Side-chain replacements in a nanobody designed against a Saccostrea perlucin-like protein

The target was a perlucin-like protein from Saccostrea, or possibly one domain of it.

Target sequence: MMGNKLLFIFMFYGFGASARCPNHWIRYSNNCYLFVTRYPMEWIDAMTFCKAYGAKLAEIKSSSVNYFLKHEARRLTRGSGRYWLGAIDIFSEGVWKWTSSNTRVYYSNWGRGEPNNVGSKGEHCAQLFSSHKFAWNDGRCHERHNFICQKSA

Starting nanobody, numbered sequentially along the chain: DVQLVESGGGSVQAGGSLRLSCAASGKLYSSFSVGWFRQAPGKEREGVAAGIIAFGRTYYADSVKGRFTVSLDNAENTVYLQMNSLKPEDTALYYCAASDEFYFSFLRVPSYQYWGQGTQVTVSS

Predicted starting complex, target first:
């Protein structure tokens, strides 16, 4: 039964279906995204997890990617939730950089009043946050949250 | 720019302990990470341990896990490598290194821009 469906699907999508994301990864544009919700991690551990899968923490460099990730985060999140992104400002407060490309964040979608960098250790790691309708928030990097991995399709 | 000076090397019998120091001039605490590397004769330089200063995280090569510990002394602008239960295989020239840029691989040589001159550790059986 399942083999017949798989063969039909491959025959139907044979043209133009050259690049597919691995199971559980969601394709958008030229990238595959994995929303990790079962194993909340500190930012640095989430980064290391993504690297083990040949990926990086998600980088949002355009409004189209931003809307896609917010939409998926909203769909996957019941109630309150946070998702780590690949940006930090730990080297220079207020200067946010994407860690994989080591490039400054130019496109942003910070929630109202964010980033606010609260406390002595501060909030130095970027996240999507449900209380901001999944706009960006600066969070405490040692907190354990969901996260998003990204890799080329 | 950062200048790094290692010290604390020497000779010790197997099972012994040594503590290496990496004293920095200037910007060590603005560095993203500090790493310890070693090179035995005829081998390539390999990562041993790293401290990610801003995140309070440490990473270790499998061969030294549970025996080596990286620590930081903010007052002395110094990073330490405590080496316990030393083995003859730990004999090498040990280097301290620092990075002021974020890289994904904390135990890889290309991730580090600033290097000390090294301190010799010799472990006799």
């Amino acid at each position: 039964m399942m083999g017949n469906k798989l063969l039909f699907i491959f025959m139907f999508y044979g043209f133009g279906a050259s690049a597919r994301c691995p199971n559980h990864w969601i394709r958008y544009s030229n990238n595959c995204y994995l929303f990790v919700t079962r194993y909340p991690m500190e930012w640095i551990d989430a980064m290391t997890f993504c690297k083990a899968y040949g990926a990086k923490l998600a980088e949002i460099k355009s409004s189209s990617v931003n809307y896609f990730l917010k939409h998926e985060a909203r769909r996957l999140t019941r109630g309150s939730g946070r998702y780590w992104l690949g940006a930090i400002d730990i080297f220079s407060e207020g200067v946010w950089k994407w860690t994989s490309s080591n490039t400054r964040v130019y496109y942003s979608n910070w929630g109202r009043g964010e980033p606010n960098n609260v406390g002595s250790k501060g909030e130095h790691c970027a996240q999507l946050f449900s209380s901001h309708k999944f706009a960006w928030n600066d969070g405490r990097c040692h907190e354990r949250h969901n996260f998003i991995c990204q890799k080329s399709a | 720019d950062v200048q790094l000076v290692e010290s604390g090397g020497g000779s010790v019998q197997a099972g012994g302990s040594l503590r290496l120091s990496c004293a920095a001039s200037g910007k060590l605490y603005s560095s993203f990470s500090v790493g310890w590397f070693r090179q035995a004769p005829g081998k390539e330089r390999e990562g041993v341990a790293a401290g990610i200063i801003a995140f309070g995280r440490t990473y270790y090569a499998d061969s030294v896990k549970g025996r080596f510990t990286v620590s930081l002394d903010n007052a002395e602008n110094t990073v330490y490598l405590q080496m316990n239960s030393l083995k003859p295989e730990d004999t090498a020239l040990y280097y301290c290194a620092a990075s002021d840029e974020f890289y994904f691989s904390f135990l890889r040589v290309p991730s580090y821009q600033y290097w000390g001159q090294g301190t010799q550790v010799t472990v006799s059986s």

All structures and binding changes described here were computed, not observed in experiments.

Replacing Arg57 with Glu in CDR2 of the nanobody was predicted to destabilize the complex greatly. Arg57 had formed salt bridges with Glu42 and Asp45 of the target and packed against Ile44, whereas the mutant could not be placed reliably. A carboxylate facing these acidic residues probably turned attraction into repulsion. The starting design remained the template, meaning the best design so far, on which the next mutant was built.

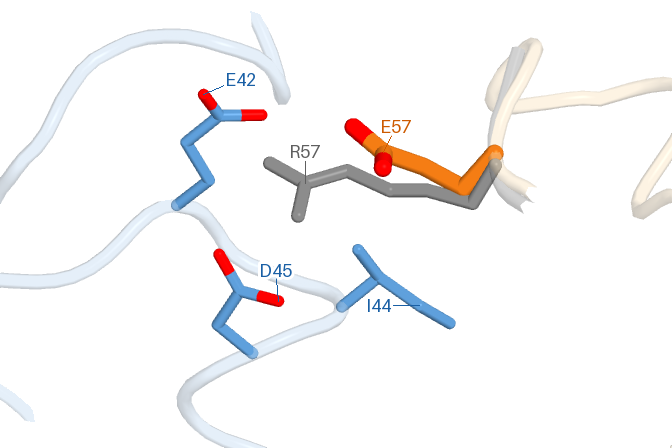
Arg57 to Glu, laid onto the earlier pose near target Glu42, Ile44 and Asp45, with the old side chain gray, the new one orange and target residues blue. Dashes in these pictures mark polar contacts in a single prediction; the text goes by what most predictions agree on, which may be fewer bonds.

Glu101 to Arg and Phe102 to Val, made together in CDR3, were predicted to strengthen binding. Glu101 had only grazed the target's Asn102, and the arginine packed against it. The binder's Phe102 had rested on target Trp43, Met47 and Thr99, while the smaller valine lay against Met47 and Phe91. Either the reach of arginine or the compactness of valine could have helped. Both entered the template.

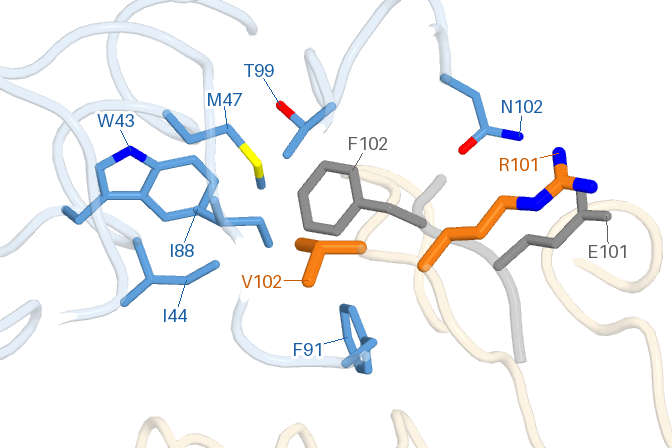
Glu101 to Arg and Phe102 to Val, with target Trp43, Met47, Phe91, Thr99 and Asn102.

With Ser99 to Asp and Arg101 to Lys, both in CDR3, the modelled interaction became much weaker. Ser99 had lightly touched the target's Phe91 and Arg101 had packed on its Asn102, but the mutant gave no dependable binding geometry. A charge beside an aromatic ring may have been costly, as may the loss of arginine's flat guanidinium group. Neither replacement was kept.

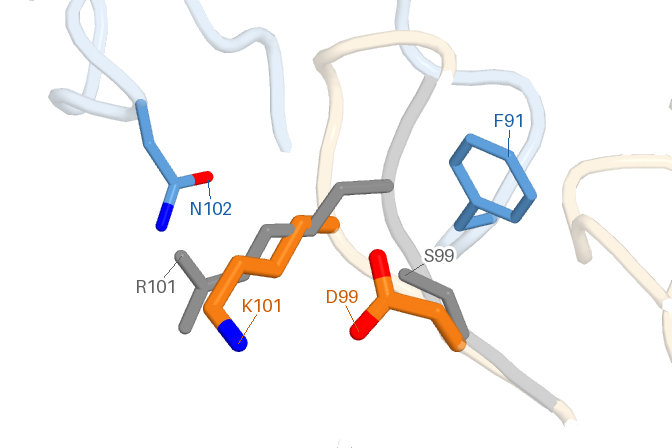
Ser99 to Asp and Arg101 to Lys, laid onto the earlier pose near target Phe91 and Asn102.

Ile52 to Leu, in CDR2, was predicted to stabilize the complex. Both isomers packed on Ile44 in the target's helix, and the contact changes lay elsewhere. Binder Phe32 gained Ile44 and Val102 gained Thr99, while Phe104 lost Thr48. Moving the side chain's branch point away from the backbone may have let the neighboring loops settle more closely. Leu52 was carried forward.

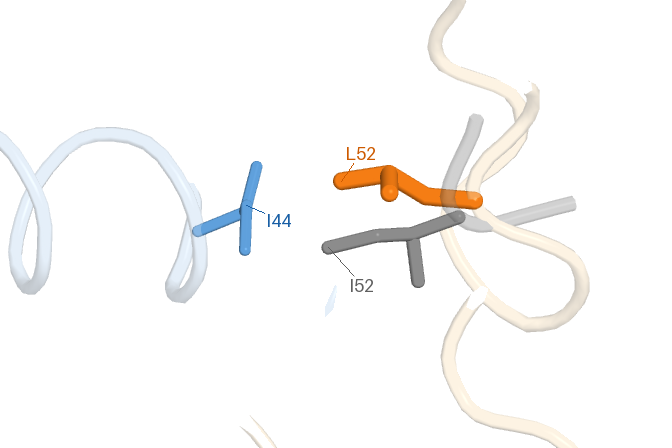
Ile52 to Leu beside target Ile44.

The CDR3 mutant Tyr103 to Leu was inferior to the template by the score. Tyrosine and leucine alike made only marginal contact with the target's Met47, so the contacts did not explain the difference. The ring might have supported the shape of the loop. Tyr103 stayed.

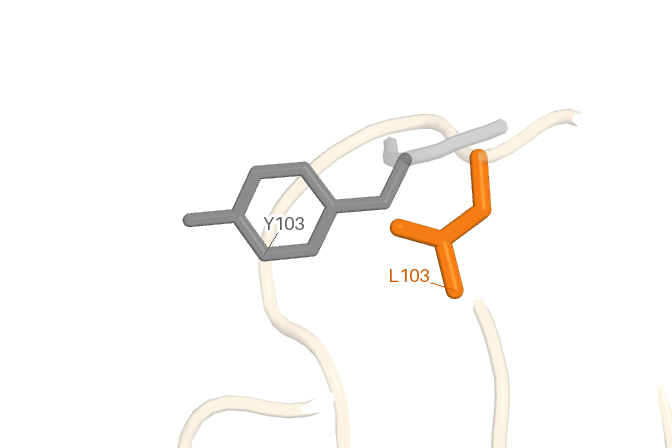
Tyr103 to Leu, with no target residue near enough to be drawn.

When Ala54 to Tyr in CDR2 was combined with Phe104 to Tyr in CDR3, the modelled interaction grew stronger. Ala54 had reached only Ile90 of the target. The much larger tyrosine kept that contact and extended to His124, on a strand, and Cys141, in a loop. Residue 104 packed on the helical Met47 and Lys51 both before and after. The wider coverage at position 54 was a plausible explanation, although the replacements were not tested separately. Both joined the template.

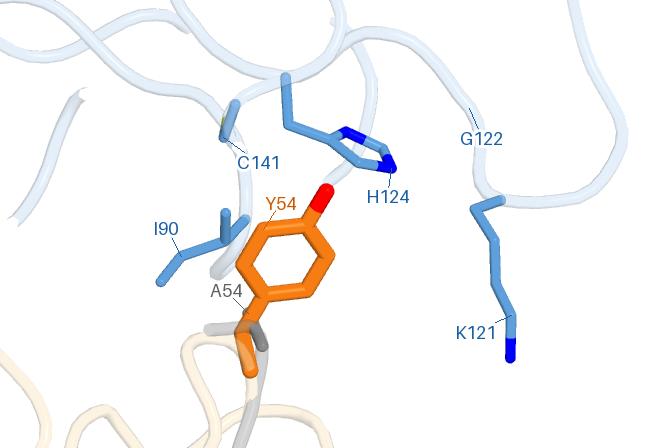
Ala54 to Tyr, with target Ile90, Lys121, Gly122, His124 and Cys141.

Phe32 to Ile in CDR1, together with Arg57 to Lys in CDR2, was predicted to weaken binding greatly. Phe32 had spanned the target's Ile44 and Phe91, and isoleucine held only Phe91. Lys57 preserved the salt bridges to Glu42 and Asp45 and the packing on Ile44, while binder Val102 shifted from Phe91 to Trp43. The lost aromatic bridge may have mattered, but lysine could also have paired with the carboxylates less well than arginine. The template was unchanged.

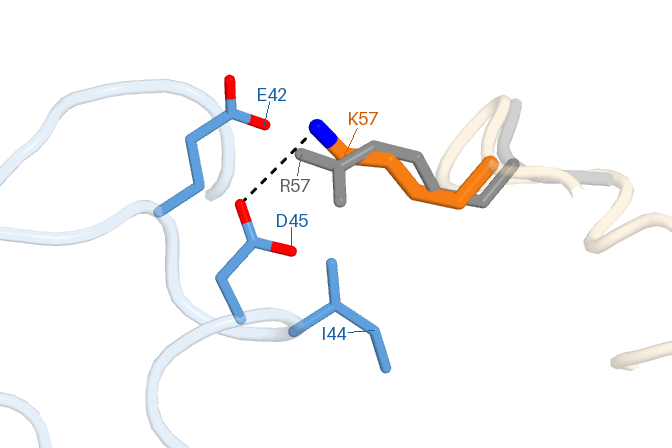
Arg57 to Lys, with target Glu42, Ile44 and Asp45.

A mutant carrying Leu52 to Val and Tyr54 to Phe, both in CDR2, was predicted to destabilize the complex. Leucine had packed on the target's Ile44, but valine, one carbon shorter, made no consistent contact. Phe54 covered Ile90, His124 and Cys141 just as tyrosine had. Insufficient reach at position 52 was the more visible defect, though the missing hydroxyl at 54 could have contributed. The mutant was set aside.

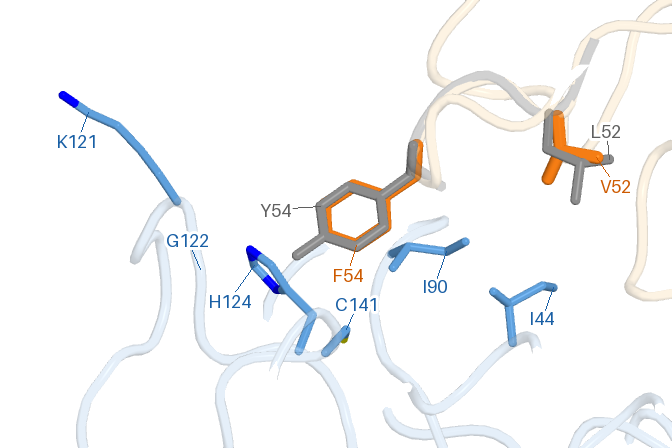
Leu52 to Val and Tyr54 to Phe, with target Ile44, Ile90, His124 and Cys141.

Tyr54 to Ser in CDR2 and Arg101 to Leu in CDR3 gave a mutant that was far inferior by the score. The template's Tyr54 had covered target Ile90, His124 and Cys141, and its Arg101 had lain against Asn102. No trustworthy complex emerged for the mutant. Serine offered a hydroxyl without a ring, and leucine lacked arginine's length and polarity, so support may have been lost in both loops at once. Neither was adopted.

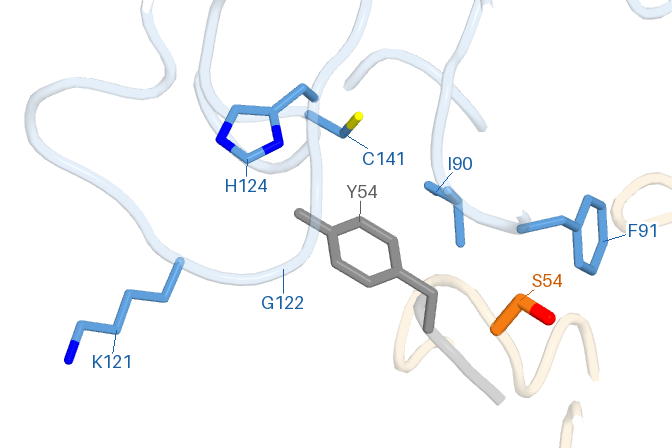
Tyr54 to Ser, with target Ile90, Phe91, His124 and Cys141.

Asp100 to Asn, in CDR3, left predicted binding essentially unchanged. The acid and the amide each merely brushed the target's Phe91, which suggested that the negative charge at this position mattered little. The template retained Asp100.

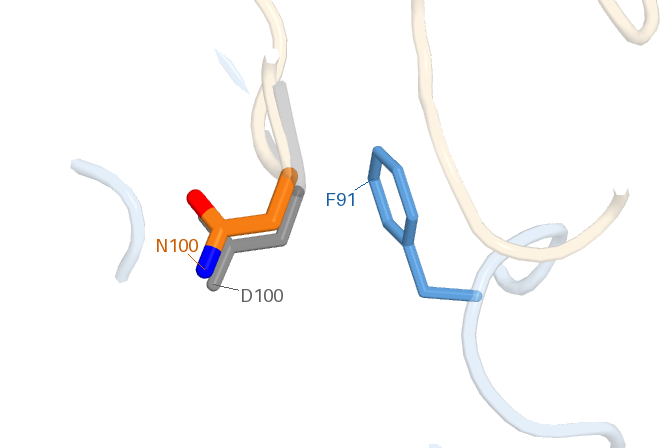
Asp100 to Asn beside target Phe91.

The CDR1 pair Tyr29 to Arg and Ser30 to His was about equal to the template by the score. Tyr29 had no persistent contact with the target, and arginine just reached Ile90. Residue 30 skimmed Phe91 as either serine or histidine. These positions appeared to lie at the rim of the interface, where different chemistry was tolerated but added little. The pair was not carried forward.

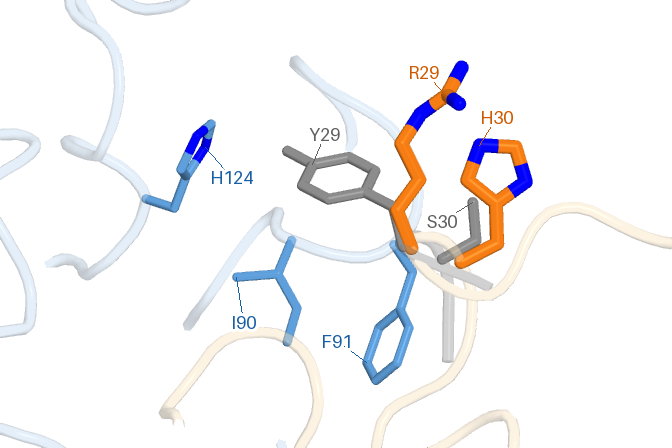
Tyr29 to Arg and Ser30 to His, with target Ile90, Phe91 and His124.

Arg101 to Leu with Tyr104 to Leu, both in CDR3, was predicted to weaken binding. Packing on the target's Asn102 dwindled to a light touch, and Leu104 only grazed Lys51 where tyrosine had packed on both Met47 and Lys51. Other contacts rearranged as well. Binder Val102 exchanged Met47 for Trp43 and Ile88, Tyr103 moved onto Met47, and Phe32 lost Ile44. With two shorter side chains, CDR3 seemed to sit differently, and the new contacts apparently did not compensate. The template stood.

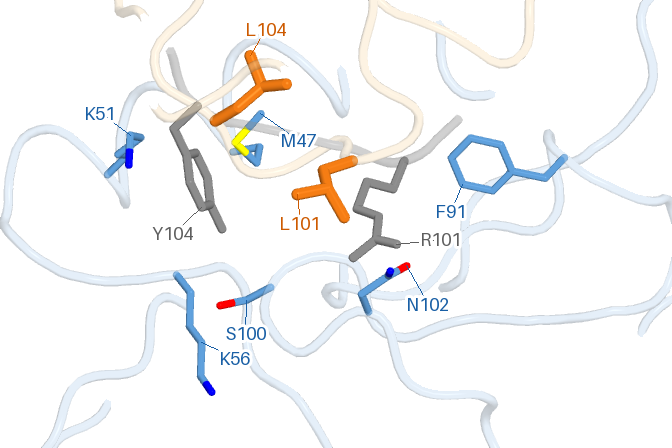
Arg101 to Leu and Tyr104 to Leu, with target Met47, Lys51 and Asn102.

After Phe32 to Leu in CDR1 and Tyr54 to Phe in CDR2, the modelled interaction was weaker. Leu32 lost the target's Ile44 and scarcely met Phe91, while Phe54 kept the contacts with Ile90, His124 and Cys141. Like isoleucine earlier, leucine did not span the two hydrophobic residues, suggesting that the reach of a ring was useful at position 32. A cost from Phe54 could not be excluded, and both replacements were discarded.

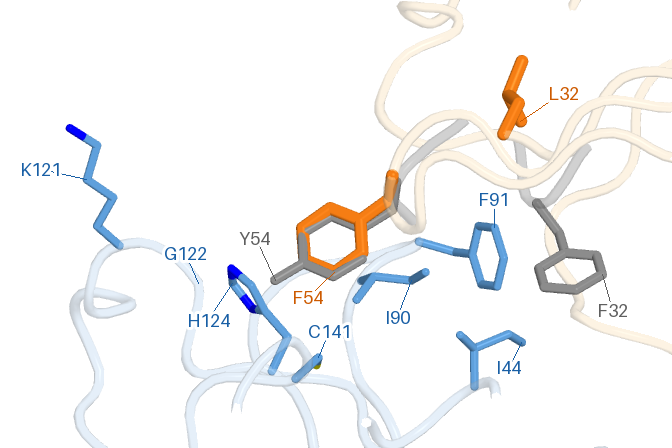
Phe32 to Leu and Tyr54 to Phe, with target Ile44, Ile90, Phe91, His124 and Cys141.

Combining Leu52 to Asp in CDR2 with Asp100 to Asn in CDR3 was predicted to destabilize the complex severely. The mutant had no well-defined position on the target. Because Asn100, at the edge of target Phe91, had been neutral alone, Asp52 was the likely cause. It substituted a carboxylate for the leucine that packed on Ile44, on a helix already bearing the acidic Asp45. The template was kept.

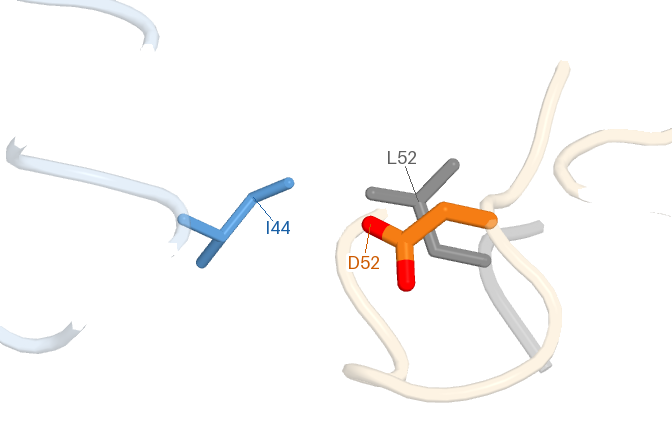
Leu52 to Asp beside target Ile44.

Tyr29 to Thr in CDR1 and Tyr104 to Leu in CDR3 made no appreciable difference to predicted binding. Thr29 lightly touched the target's Ile90, where tyrosine had made no lasting contact. This time Leu104 packed on both Met47 and Lys51, so a ring did not seem essential there. By inference, the earlier loss with Leu101 and Leu104 owed more to removing Arg101, or to the combination, than to Leu104 alone. The template kept both tyrosines.

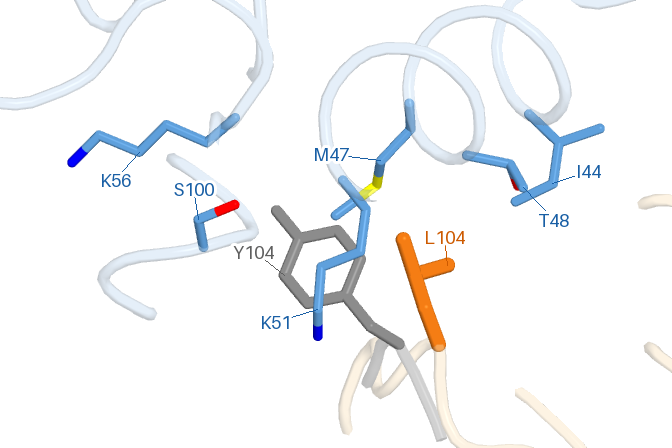
Tyr104 to Leu, with target Ile44, Met47, Thr48 and Lys51.

Leu52 to Phe and Tyr54 to Phe, in CDR2, produced a mutant that was inferior by the score. Phe52 packed on the target's Ile90 as well as Ile44, and Phe54 retained the tyrosine's partners. In CDR1, Ser31 gained Phe91 but Phe32 lost Ile44, perhaps crowded out by the new ring at 52. However, every mutant containing Phe54 had fared worse than its template, so the lost hydroxyl remained a possible common cause. Leu52 and Tyr54 stayed.

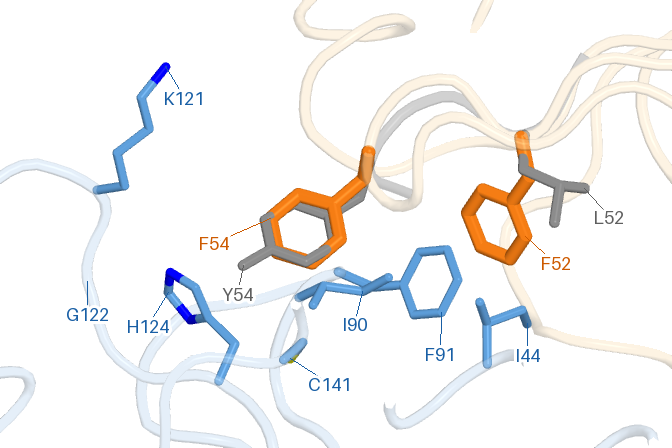
Leu52 to Phe and Tyr54 to Phe, with target Ile44, Ile90, Phe91, His124 and Cys141.

Phe106 to Val, in CDR3, was predicted to strengthen binding. The phenylalanine had made only glancing contact with the target's Met47 and Thr48, and valine made no regular contact at all. New packing therefore did not account for the gain, although removing a bulky, little-used ring may have eased the fit of the loop. Val106 entered the template.

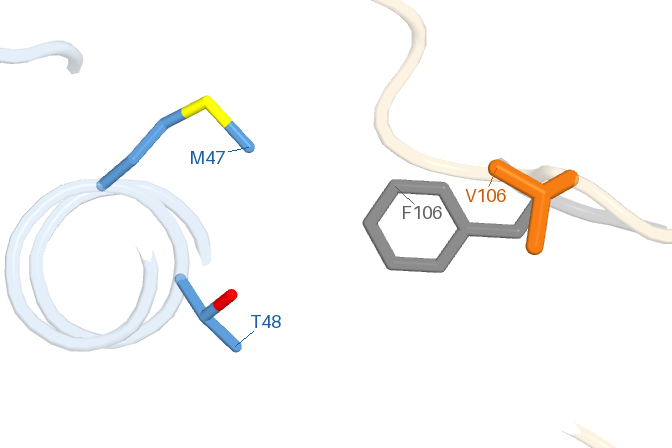
Phe106 to Val, with target Met47 and Thr48.

This mutant was the best design overall, carrying Leu52, Tyr54, Arg101, Val102, Tyr104 and Val106 as its changes from the start. It was far superior to the starting nanobody by the score, and its interface was modelled with confidence.

Final sequence: DVQLVESGGGSVQAGGSLRLSCAASGKLYSSFSVGWFRQAPGKEREGVAAGLIYFGRTYYADSVKGRFTVSLDNAENTVYLQMNSLKPEDTALYYCAASDRVYYSVLRVPSYQYWGQGTQVTVSS

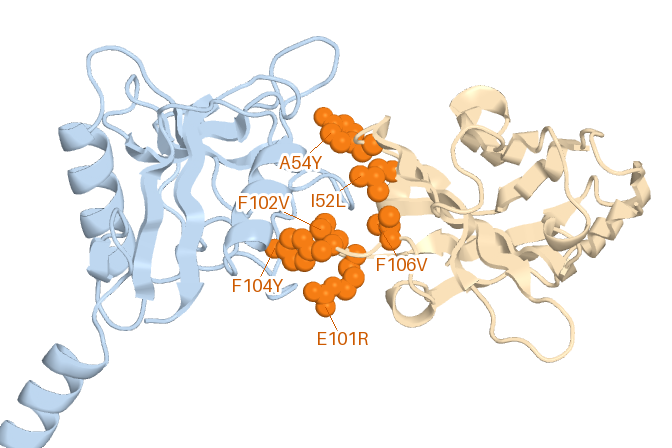
The whole final complex, with the target pale blue, the binder pale orange and the side chains that differ from the start as orange spheres.

Overall, the predictions favored a binder that covered the hydrophobic surface of the target's Trp43, Ile44 and Met47 and the nearby loop residues Ile90 and Phe91, while meeting Glu42 and Asp45 with a positive charge. In CDR1 and CDR2, this meant an aromatic Phe32 spanning Ile44 and Phe91, a medium-sized aliphatic Leu52 on Ile44, Tyr54 over Ile90, His124 and Cys141, and Arg57 at the acidic pair. Phe55, which was never varied, packed on Trp43, Ile44 and Cys141. In CDR3, Arg101 lay on the target's Asn102 and hydrogen-bonded to the backbone of its Ser100, and a compact Val102 met Met47, Phe91 and Thr99. Position 104 accepted tyrosine or leucine against Met47 and Lys51. At the periphery, tyrosine was preferred to leucine at 103 and valine to phenylalanine at 106, whereas positions 29, 30 and 100 appeared tolerant.

The predictions argued most clearly against acidic side chains at binder positions 57 and 52. They also disfavored aliphatic residues at 32, valine or phenylalanine at 52, and giving up Tyr54 or Arg101, although these preferences rested on paired replacements and were less certain.